Mutations in a minibinder against a DUF4177 domain-containing protein

A tyrosine on one of the target's β-strands lies beneath both helices of the starting minibinder, offering an aromatic ring for nonpolar side chains to rest on. The target is a DUF4177 domain-containing protein from Desulfobulbaceae, and the binder has 63 residues. All structures and binding outcomes described here are computed predictions rather than measurements.

Target sequence: MTPQPYHPAEFRDLLIPSELDWVRDKSMVVKTDSFAGGVLYFSGRVEVNSLTDYFITSMRNSGWKLVGSVKYRDVLMAFNKPYKTATIVISEAEMGRRANVSIYITEEIAKEKGSQLEDATPQPRPFSF

Starting binder sequence: MSESKRELEKNPKSPRELREAKEIIDEAQKELFRSGDFDEEDLREISRNLQRLSSVLEELINQ

Predicted starting complex, target first:
């Protein structure tokens, strides 16, 4: 039986590998009339280099374009697709045996003027913090 | 008025937690800007959206 990747709630074009656990109590979602944003945290027993390769492939397969990547203390990868951007930050923990992952994803709803009035799209989101 | 505050209130975050998230986003934006290996238009899009997310968090912190 193969481990199955999963989607973090409404972010259907993100595939999280089964080695990463969703840290729900640190994660949050924000929605406005013109903008939806997610701050998503994951952690698991997996090496940073393995995650880097995984996300490059899985994001491409989900229609994302790699915009750039930087390796400093952490690995930073930025992706876009029409009306969406995602930034993935991967850091080591426990001497490289674990990784922490932060994903910052945004979706533009580009037609909304006067977005001071935030639309209540009723969205039962089990993943909204 | 439908608002992001309602979703956060359902799962409230302390100002400290919001500030920590904002700091990581701001650092990521800075580091991305230093990559030097990027399509400038795509970088501006990423940076703009990170800034928008950071600004929403700042608004929530100041409530």
């Amino acid at each position: 039986m193969t481990p199955q990747p999963y989607h973090p709630a409404e972010f259907r074009d993100l595939l999280i590998p089964s080695e990463l656990d969703w840290v729900r109590d640190k994660s949050m979602v924000v929605k406005t009339d013109s903008f939806a944003g997610g701050v998503l945290y994951f952690s698991g027993r997996v090496e940073v280099n393995s995650l880097t390769d995984y996300f490059i492939t899985s994001m491409r397969n989900s229609g994302w374009k790699l915009v750039g990547s930087v390796k400093y203390r952490d690995v930073l990868m930025a992706f876009n697709k029409p009306y969406k951007t995602a930034t993935i930050v991967i850091s080591e923990a426990e001497m490289g045996r674990r990784a922490n992952v932060s994903i910052y994803i945004t979706e533009e709803i580009a037609k909304e003027k006067g977005s001071q009035l935030e639309d209540a799209t009723p969205q039962p989101r089990p993943f909204s913090f | 008025m439908s608002e992001s505050k309602r979703e956060l209130e359902k799962n409230p975050k302390s100002p400290r937690e919001l500030r920590e998230a904002k700091e990581i986003i701001d650092e990521a934006q800075k580091e991305l800007f230093r990559s030097g290996d990027f399509d400038e238009e795509d970088l501006r899009e990423i940076s703009r959206n990170l800034q928008r997310l950071s600004s929403v968090l700042e608004e929530l912190i100041n409530q």

That tyrosine, target Tyr104, initially contacts binder Ile24 and Ile25 in the first helix and Leu53 in the second. The second helix also reaches a polar patch formed by target Lys65, Asn80, Thr85 and Thr106, while a short binder strand lies beside target Met28 and Lys31. Each step mutates the working design, meaning the best binder so far, and is compared with it.

The first step, p.Glu9Tyr, replaces a glutamate in the binder strand that has no steady contact with the target. After this mutation, predicted affinity is higher. Tyr9 packs against target Val29, probably covering nonpolar surface that a charged side chain leaves unused. The variant becomes the working design.

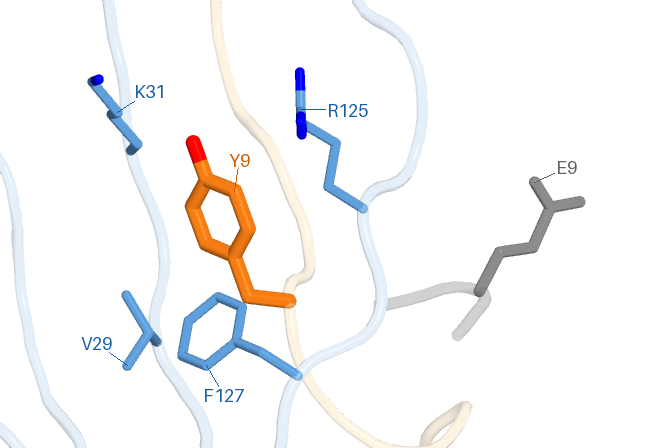
The p.Glu9Tyr site near target Val29, Lys31, Arg125 and Phe127, with the earlier binder overlaid on the new pose, the old side chain gray, the new one orange and target residues blue. Here and below, any dashes link polar atoms that lie close in one sampled model; a bond that most other predictions lack is treated as absent in the text.

In p.Glu7Met+p.Asn49Ser, the strand glutamate grazes target Val29, Val30 and Lys31, and the second-helix asparagine hydrogen-bonds to target Thr85 and Thr106. The pair reduces predicted binding and is dropped. Met7 rests on target Val30 and the strand gains two backbone hydrogen bonds, but the shorter Ser49 bonds only to target Thr85. Binder Tyr9 also loses its packing, and Arg52 its salt bridge with target Glu108. These losses may outweigh the gains, though the two mutations cannot be separated.

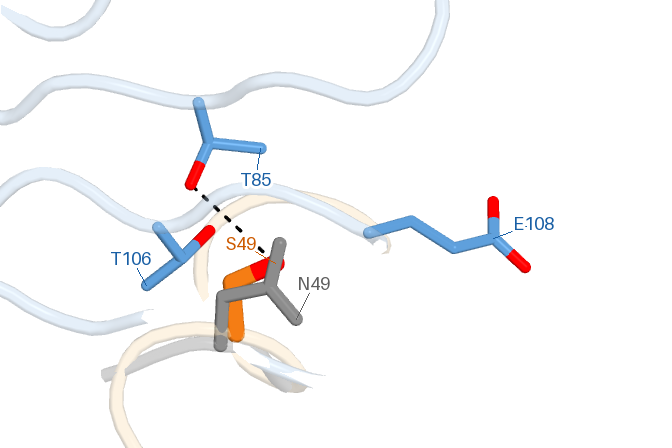
The p.Asn49Ser site with target Thr85, Thr106 and Glu108.

The step p.Glu3Trp+p.Leu8Gln alters a loop glutamate with no steady partner and a strand leucine lightly touching target Val29 and Val30. For this variant, the modelled interface binds worse, and the working design stands. Trp3 only brushes target Lys31, and Gln8 holds no lasting contact. Polar glutamine may suit the neighbouring valines less well than leucine, with the tryptophan adding little in return.

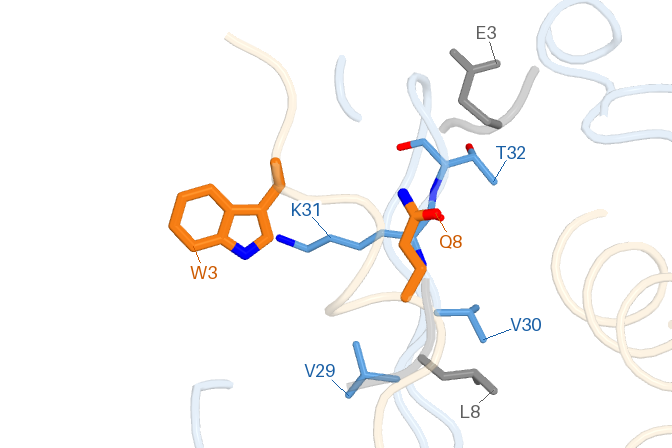
The p.Glu3Trp+p.Leu8Gln sites, overlaid on the new pose, with target Val29, Val30, Lys31 and Thr32.

Both mutations in p.Leu43Ser+p.Arg48Lys fall in the second helix, where Leu43 skims target Val67 and Gly68 and Arg48 has no steady target contact. Carrying them, the binder is severely impaired in predicted binding, so neither is kept. Ser43 still skims target Val67 and Lys48 remains unengaged. Elsewhere, binder Glu27 loses a salt bridge with target Arg73, and Asn49 its hydrogen bond to target Thr106. Removing the leucine may loosen the helix's seating, but local contacts hardly explain so large an effect.

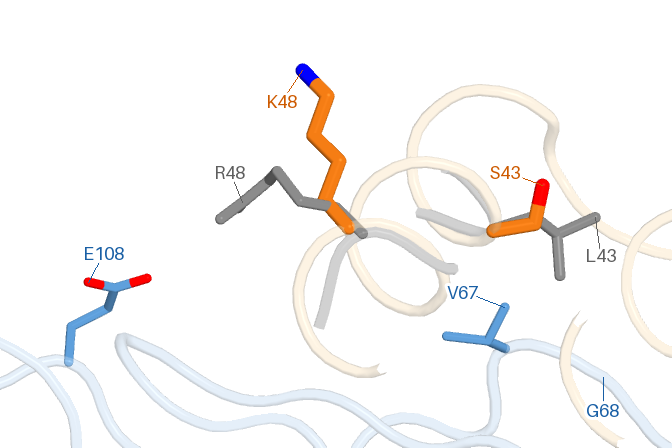
The p.Leu43Ser+p.Arg48Lys sites with target Val67, Gly68 and Glu108.

The mutation p.Asn49Gln adds one methylene group to the amide that bonds to target Thr85 and Thr106. For this variant, the predicted strength of binding shrinks, and Asn49 is retained. Gln49 lies against both threonines but hydrogen-bonds to target Glu108 instead, while binder Arg52 loses its bond to target Ser34. Asparagine appears to have the length needed to bridge both hydroxyls, which neither serine nor glutamine does.

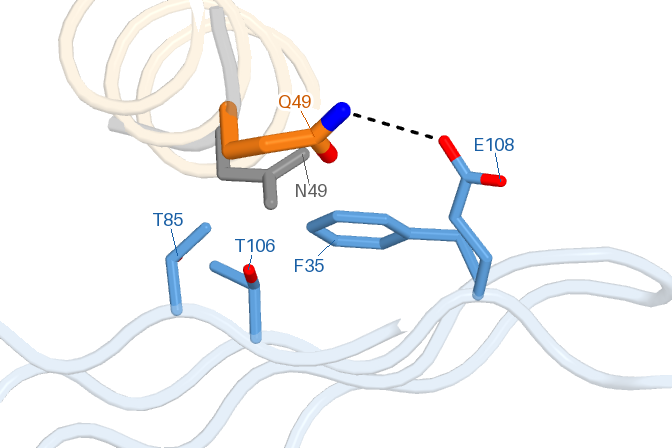
The p.Asn49Gln site with target Phe35, Thr85, Thr106 and Glu108.

In p.Ile24Met+p.Val56Pro, the isoleucine sits on target Tyr104, and the valine, late in the second helix, contacts target Val30 and Phe35. After these mutations, computed affinity is higher, and both are carried forward. Met24 reaches target Tyr41, Pro56 stays against target Val30, and binder Leu50 now packs on target Tyr104. Proline usually disturbs a helix, so a small rearrangement may improve the fit, but neither mutation can take the credit alone.

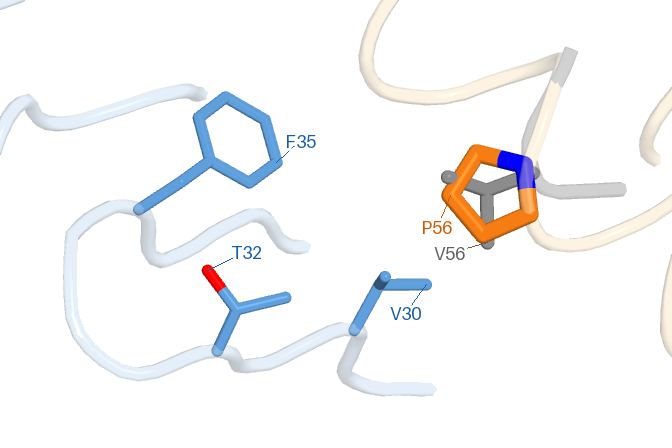
The p.Val56Pro site with target Val30, Thr32 and Phe35.

The step p.Lys10Gly+p.Met24Lys changes a loop lysine without a steady partner and the methionine now resting on target Tyr41. Its predicted effect is to boost binding, and the variant becomes the working design. Gly10 lies lightly against target Ser27, and Lys24 grazes target Tyr41 and Tyr104. Nearby, binder Glu7 gains a backbone hydrogen bond with target Lys31, and Lys13 packs on target Lys26. Glycine's flexibility may let the strand settle, although its contribution is not isolated.

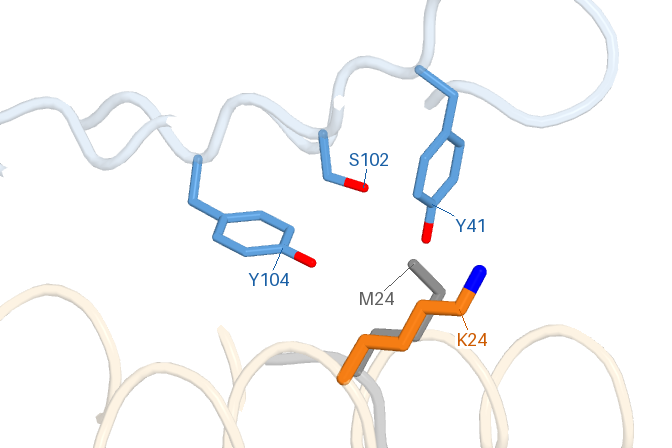
The p.Met24Lys site with target Tyr41, Ser102 and Tyr104.

Two first-helix residues change in p.Ile25Phe+p.Arg34Leu: the isoleucine contacts target Tyr104 and the arginine lies on target Val70. For this variant, the interface is predicted to bind far worse, and it is discarded. No reliable pose emerges, so new contacts cannot be assigned. A phenyl ring may crowd the tyrosine, but losing the arginine could also matter.

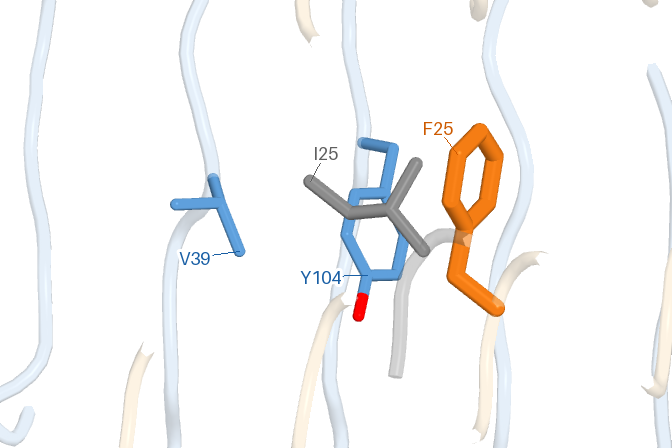
The p.Ile25Phe site with target Val39 and Tyr104.

The step p.Leu8Trp+p.Ala28Trp replaces the strand leucine, currently against target Met28, and a first-helix alanine that lightly touches target Leu76, Val89 and Tyr104. Carrying both tryptophans, the binder is greatly impaired in modelled binding, and the working design is unchanged. The complex cannot be placed with confidence. An indole may well be too large for the alanine's space, though either site could be responsible.

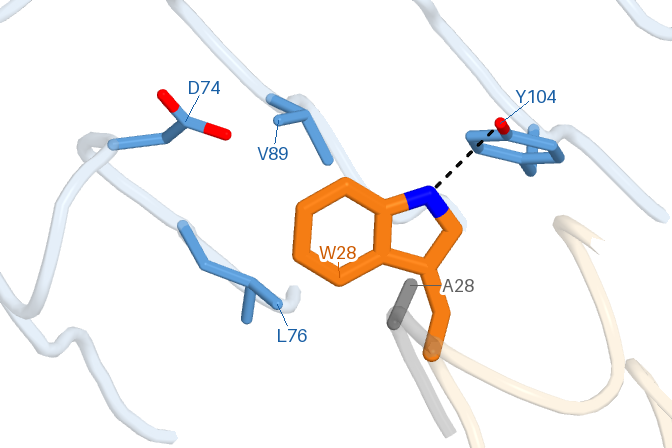
The p.Ala28Trp site with target Asp74, Leu76, Val89 and Tyr104.

The mutation p.Ala28Val adds two methyl groups to the same alanine facing target Leu76, Val89 and Tyr104. The computed strength of binding shrinks, and alanine stays. Val28 does pack on target Leu76, and binder Asn49 on target Thr85, so added contact is not sufficient. The branched side chain may hold the helix off the sheet, and valine also favors helices less than alanine.

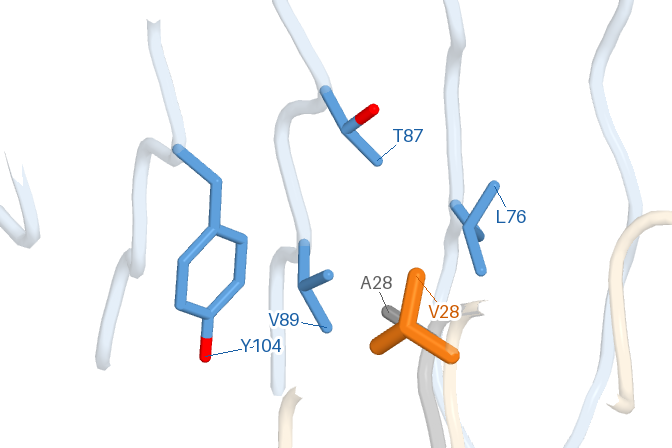
The p.Ala28Val site with target Leu76, Thr87, Val89 and Tyr104.

In p.Lys5Arg+p.Leu32Lys, the loop lysine brushes target Lys31, Thr32 and Asp33, and the first-helix leucine loosely contacts target Val70, Leu76 and Ala78. After these mutations, predicted affinity is much lower, and both are rejected. There is no dependable pose to inspect. The exchange at position 5 conserves charge, so placing a lysine against three nonpolar residues is the likelier cause, though this is untested alone.

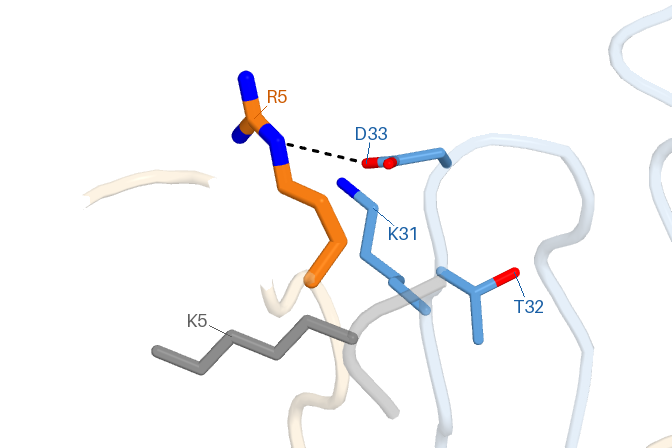
The p.Lys5Arg site with target Lys31, Thr32 and Asp33.

The mutation p.Glu31Arg reverses the charge of a first-helix residue lying against target Tyr72. It reduces predicted binding and is not kept. Arg31 hydrogen-bonds to the backbone of target Asp74 and, along with binder Leu32, packs on target Leu76. However, binder Arg34 leaves target Val70, and Ser35 loses both its packing on target Gly68 and its hydrogen bond to the backbone of target Ser69. The new contacts seem to displace the end of the helix.

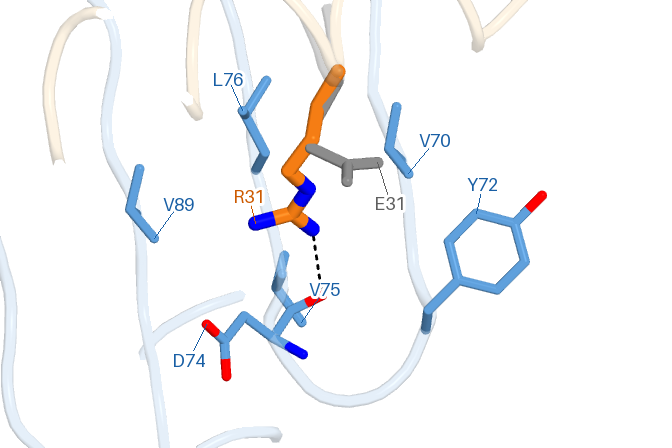
The p.Glu31Arg site with target Val70, Tyr72, Asp74, Val75, Leu76 and Val89.

The step p.Pro12Val alters a proline in the loop after the binder strand, with no steady target contact. For this variant, the modelled interface binds far worse, so proline remains. Val12 is equally unengaged, yet binder Ser35 and Phe38 lose contact with target Gly68 and Leu66, respectively. Local contacts offer no explanation; the proline may fix a loop shape that positions the rest of the binder.

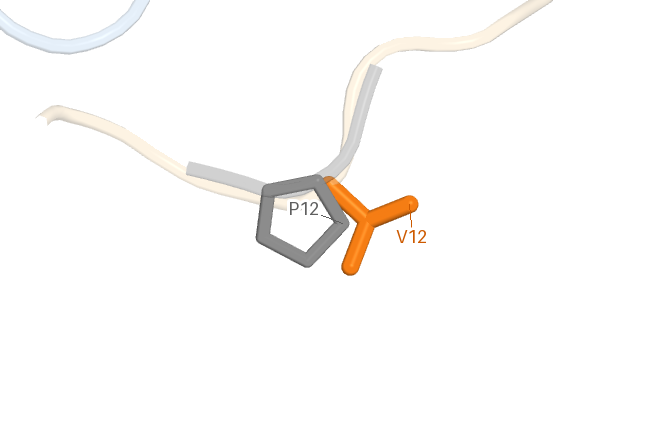
The p.Pro12Val site, with no target residue close enough to be drawn.

The step p.Asp42Tyr+p.Glu45Gln removes two second-helix carboxylates. Both hydrogen-bond to target Asn80; Asp42 also forms a salt bridge with target Lys65 and touches Val67, while Glu45 lies on target Thr85. Carrying the pair, the binder is impaired in predicted binding, and both acids are retained. Tyr42 packs on target Val67 and Asn80, and Gln45 on target Thr85, but the polar bonds disappear. Binder Ser35 and Phe38 again lose packing. Nonpolar contact apparently does not replace this network.

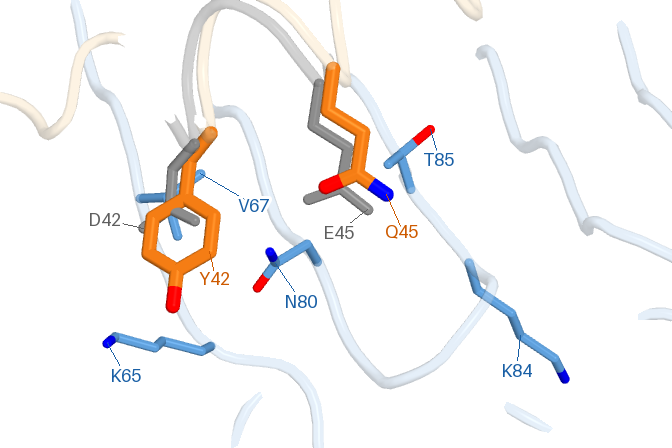
The p.Asp42Tyr+p.Glu45Gln sites with target Lys65, Val67, Asn80, Lys84 and Thr85.

The mutation p.Phe38Leu changes a residue between the helices whose ring spans target Leu66, Val67, Gly68 and Ser69. The expected strength of binding shrinks, and phenylalanine is kept. Leu38 covers only the middle two residues, and binder Arg34 and Ser35 lose their packing on target Val70 and Gly68. A flat ring probably suits this stretch because the target glycine, lacking a side chain, leaves the backbone exposed.

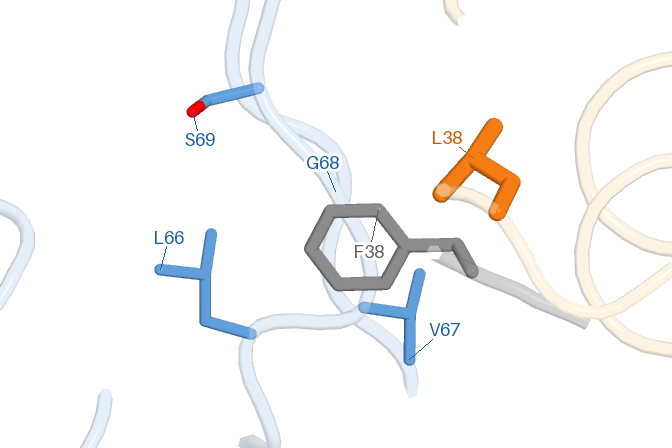
The p.Phe38Leu site with target Leu66, Val67, Gly68 and Ser69.

The step p.Arg34Tyr replaces the arginine that rests on target Val70. After it, computed affinity is lower, and the working design stands. Tyr34 packs on target Tyr72, while binder Glu31 loses that contact and sits near the like-charged target Asp74. Binder Ser35 also loses its hold on target Gly68 and Ser69. Charge repulsion and the loosened loop plausibly outweigh the aromatic contact.

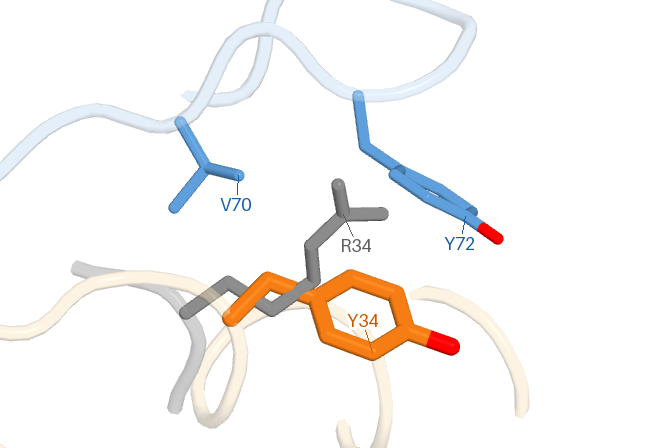
The p.Arg34Tyr site with target Val70 and Tyr72.

In p.Ile25Phe+p.Ala28Tyr, rings replace the isoleucine on target Tyr104 and the alanine beside target Leu76, Val89 and Tyr104. The pair sharply reduces predicted binding and is discarded. No trustworthy pose is obtained. Every enlargement tried at position 28 fares worse than alanine, consistent with limited room there, whereas Phe25 is never tested alone.

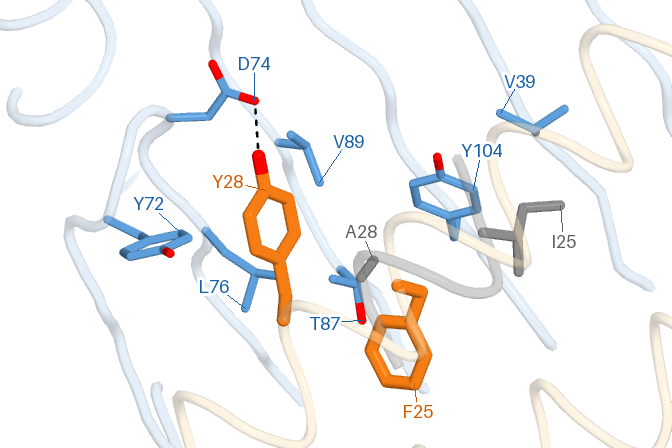
The p.Ile25Phe+p.Ala28Tyr sites with target Val39, Tyr72, Asp74, Leu76, Thr87, Val89 and Tyr104.

The mutation p.Arg6Ile replaces an arginine just before the binder strand that grazes target Lys31 and Thr32. For this variant, the interface is predicted to bind better, and it becomes the working design. Ile6 lightly touches the same residues and target Val30. Binder Asn49 gains packing on target Thr85, Pro56 on target Phe35, and Arg52 a hydrogen bond to target Ser34, while Glu31 leaves target Tyr72. Isoleucine may help by favoring an extended backbone and removing a positive charge beside a target lysine.

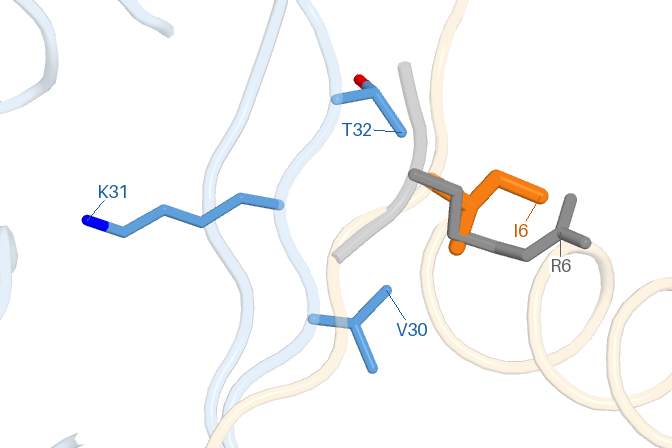
The p.Arg6Ile site with target Val30, Lys31 and Thr32.

The best design overall carries p.Arg6Ile+p.Glu9Tyr+p.Lys10Gly+p.Ile24Lys+p.Val56Pro. It is predicted to bind far better than the starting binder, and its interface is modelled with confidence.

Final binder sequence: MSESKIELYGNPKSPRELREAKEKIDEAQKELFRSGDFDEEDLREISRNLQRLSSPLEELINQ

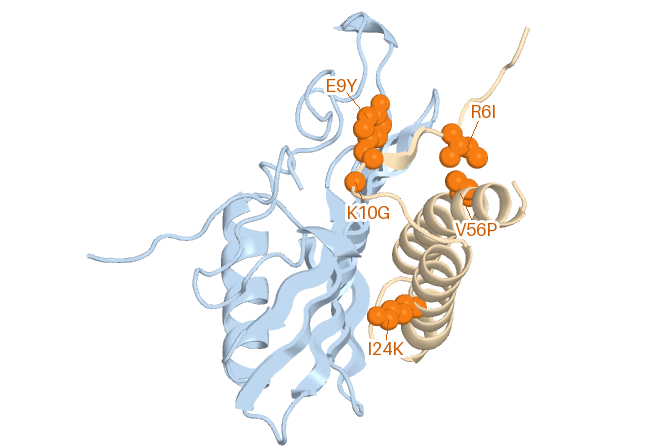
The final complex, with the target pale blue, the binder pale orange and side chains that differ from the start as orange spheres.

The predictions favor a binder strand that pairs with the target backbone, through binder Glu7 with target Lys31 and binder Tyr9 with target Val29. An aromatic side chain suits position 9, where it covers target Val29, Lys31, Pro126 and Phe127, and isoleucine is preferred to arginine at position 6. Binder Leu8, Lys13 and Leu18 surround target Met28.

Across the sheet, the favored side chains are mostly aliphatic. Binder Ile25, Ala28, Leu50 and Leu53 gather around target Tyr104, with position 28 best kept small, while Ile46 covers target Val67, Ala78 and Thr85, and Pro56 meets target Val30 and Phe35. Target Leu66 to Val70 is best served by the ring of binder Phe38, supported by Ser35 and Arg34. The polar patch favors acids at binder positions 42 and 45 for target Lys65 and Asn80, asparagine at 49 for target Thr85 and Thr106, and arginine at 52 for target Glu108.

The predictions argue against added bulk at binder position 28, replacing Pro12, and new contacts that pull Ser35 off the target. Polar replacements for Leu8, Leu32 and Leu43 also appear unfavorable, although each is tested only alongside another mutation.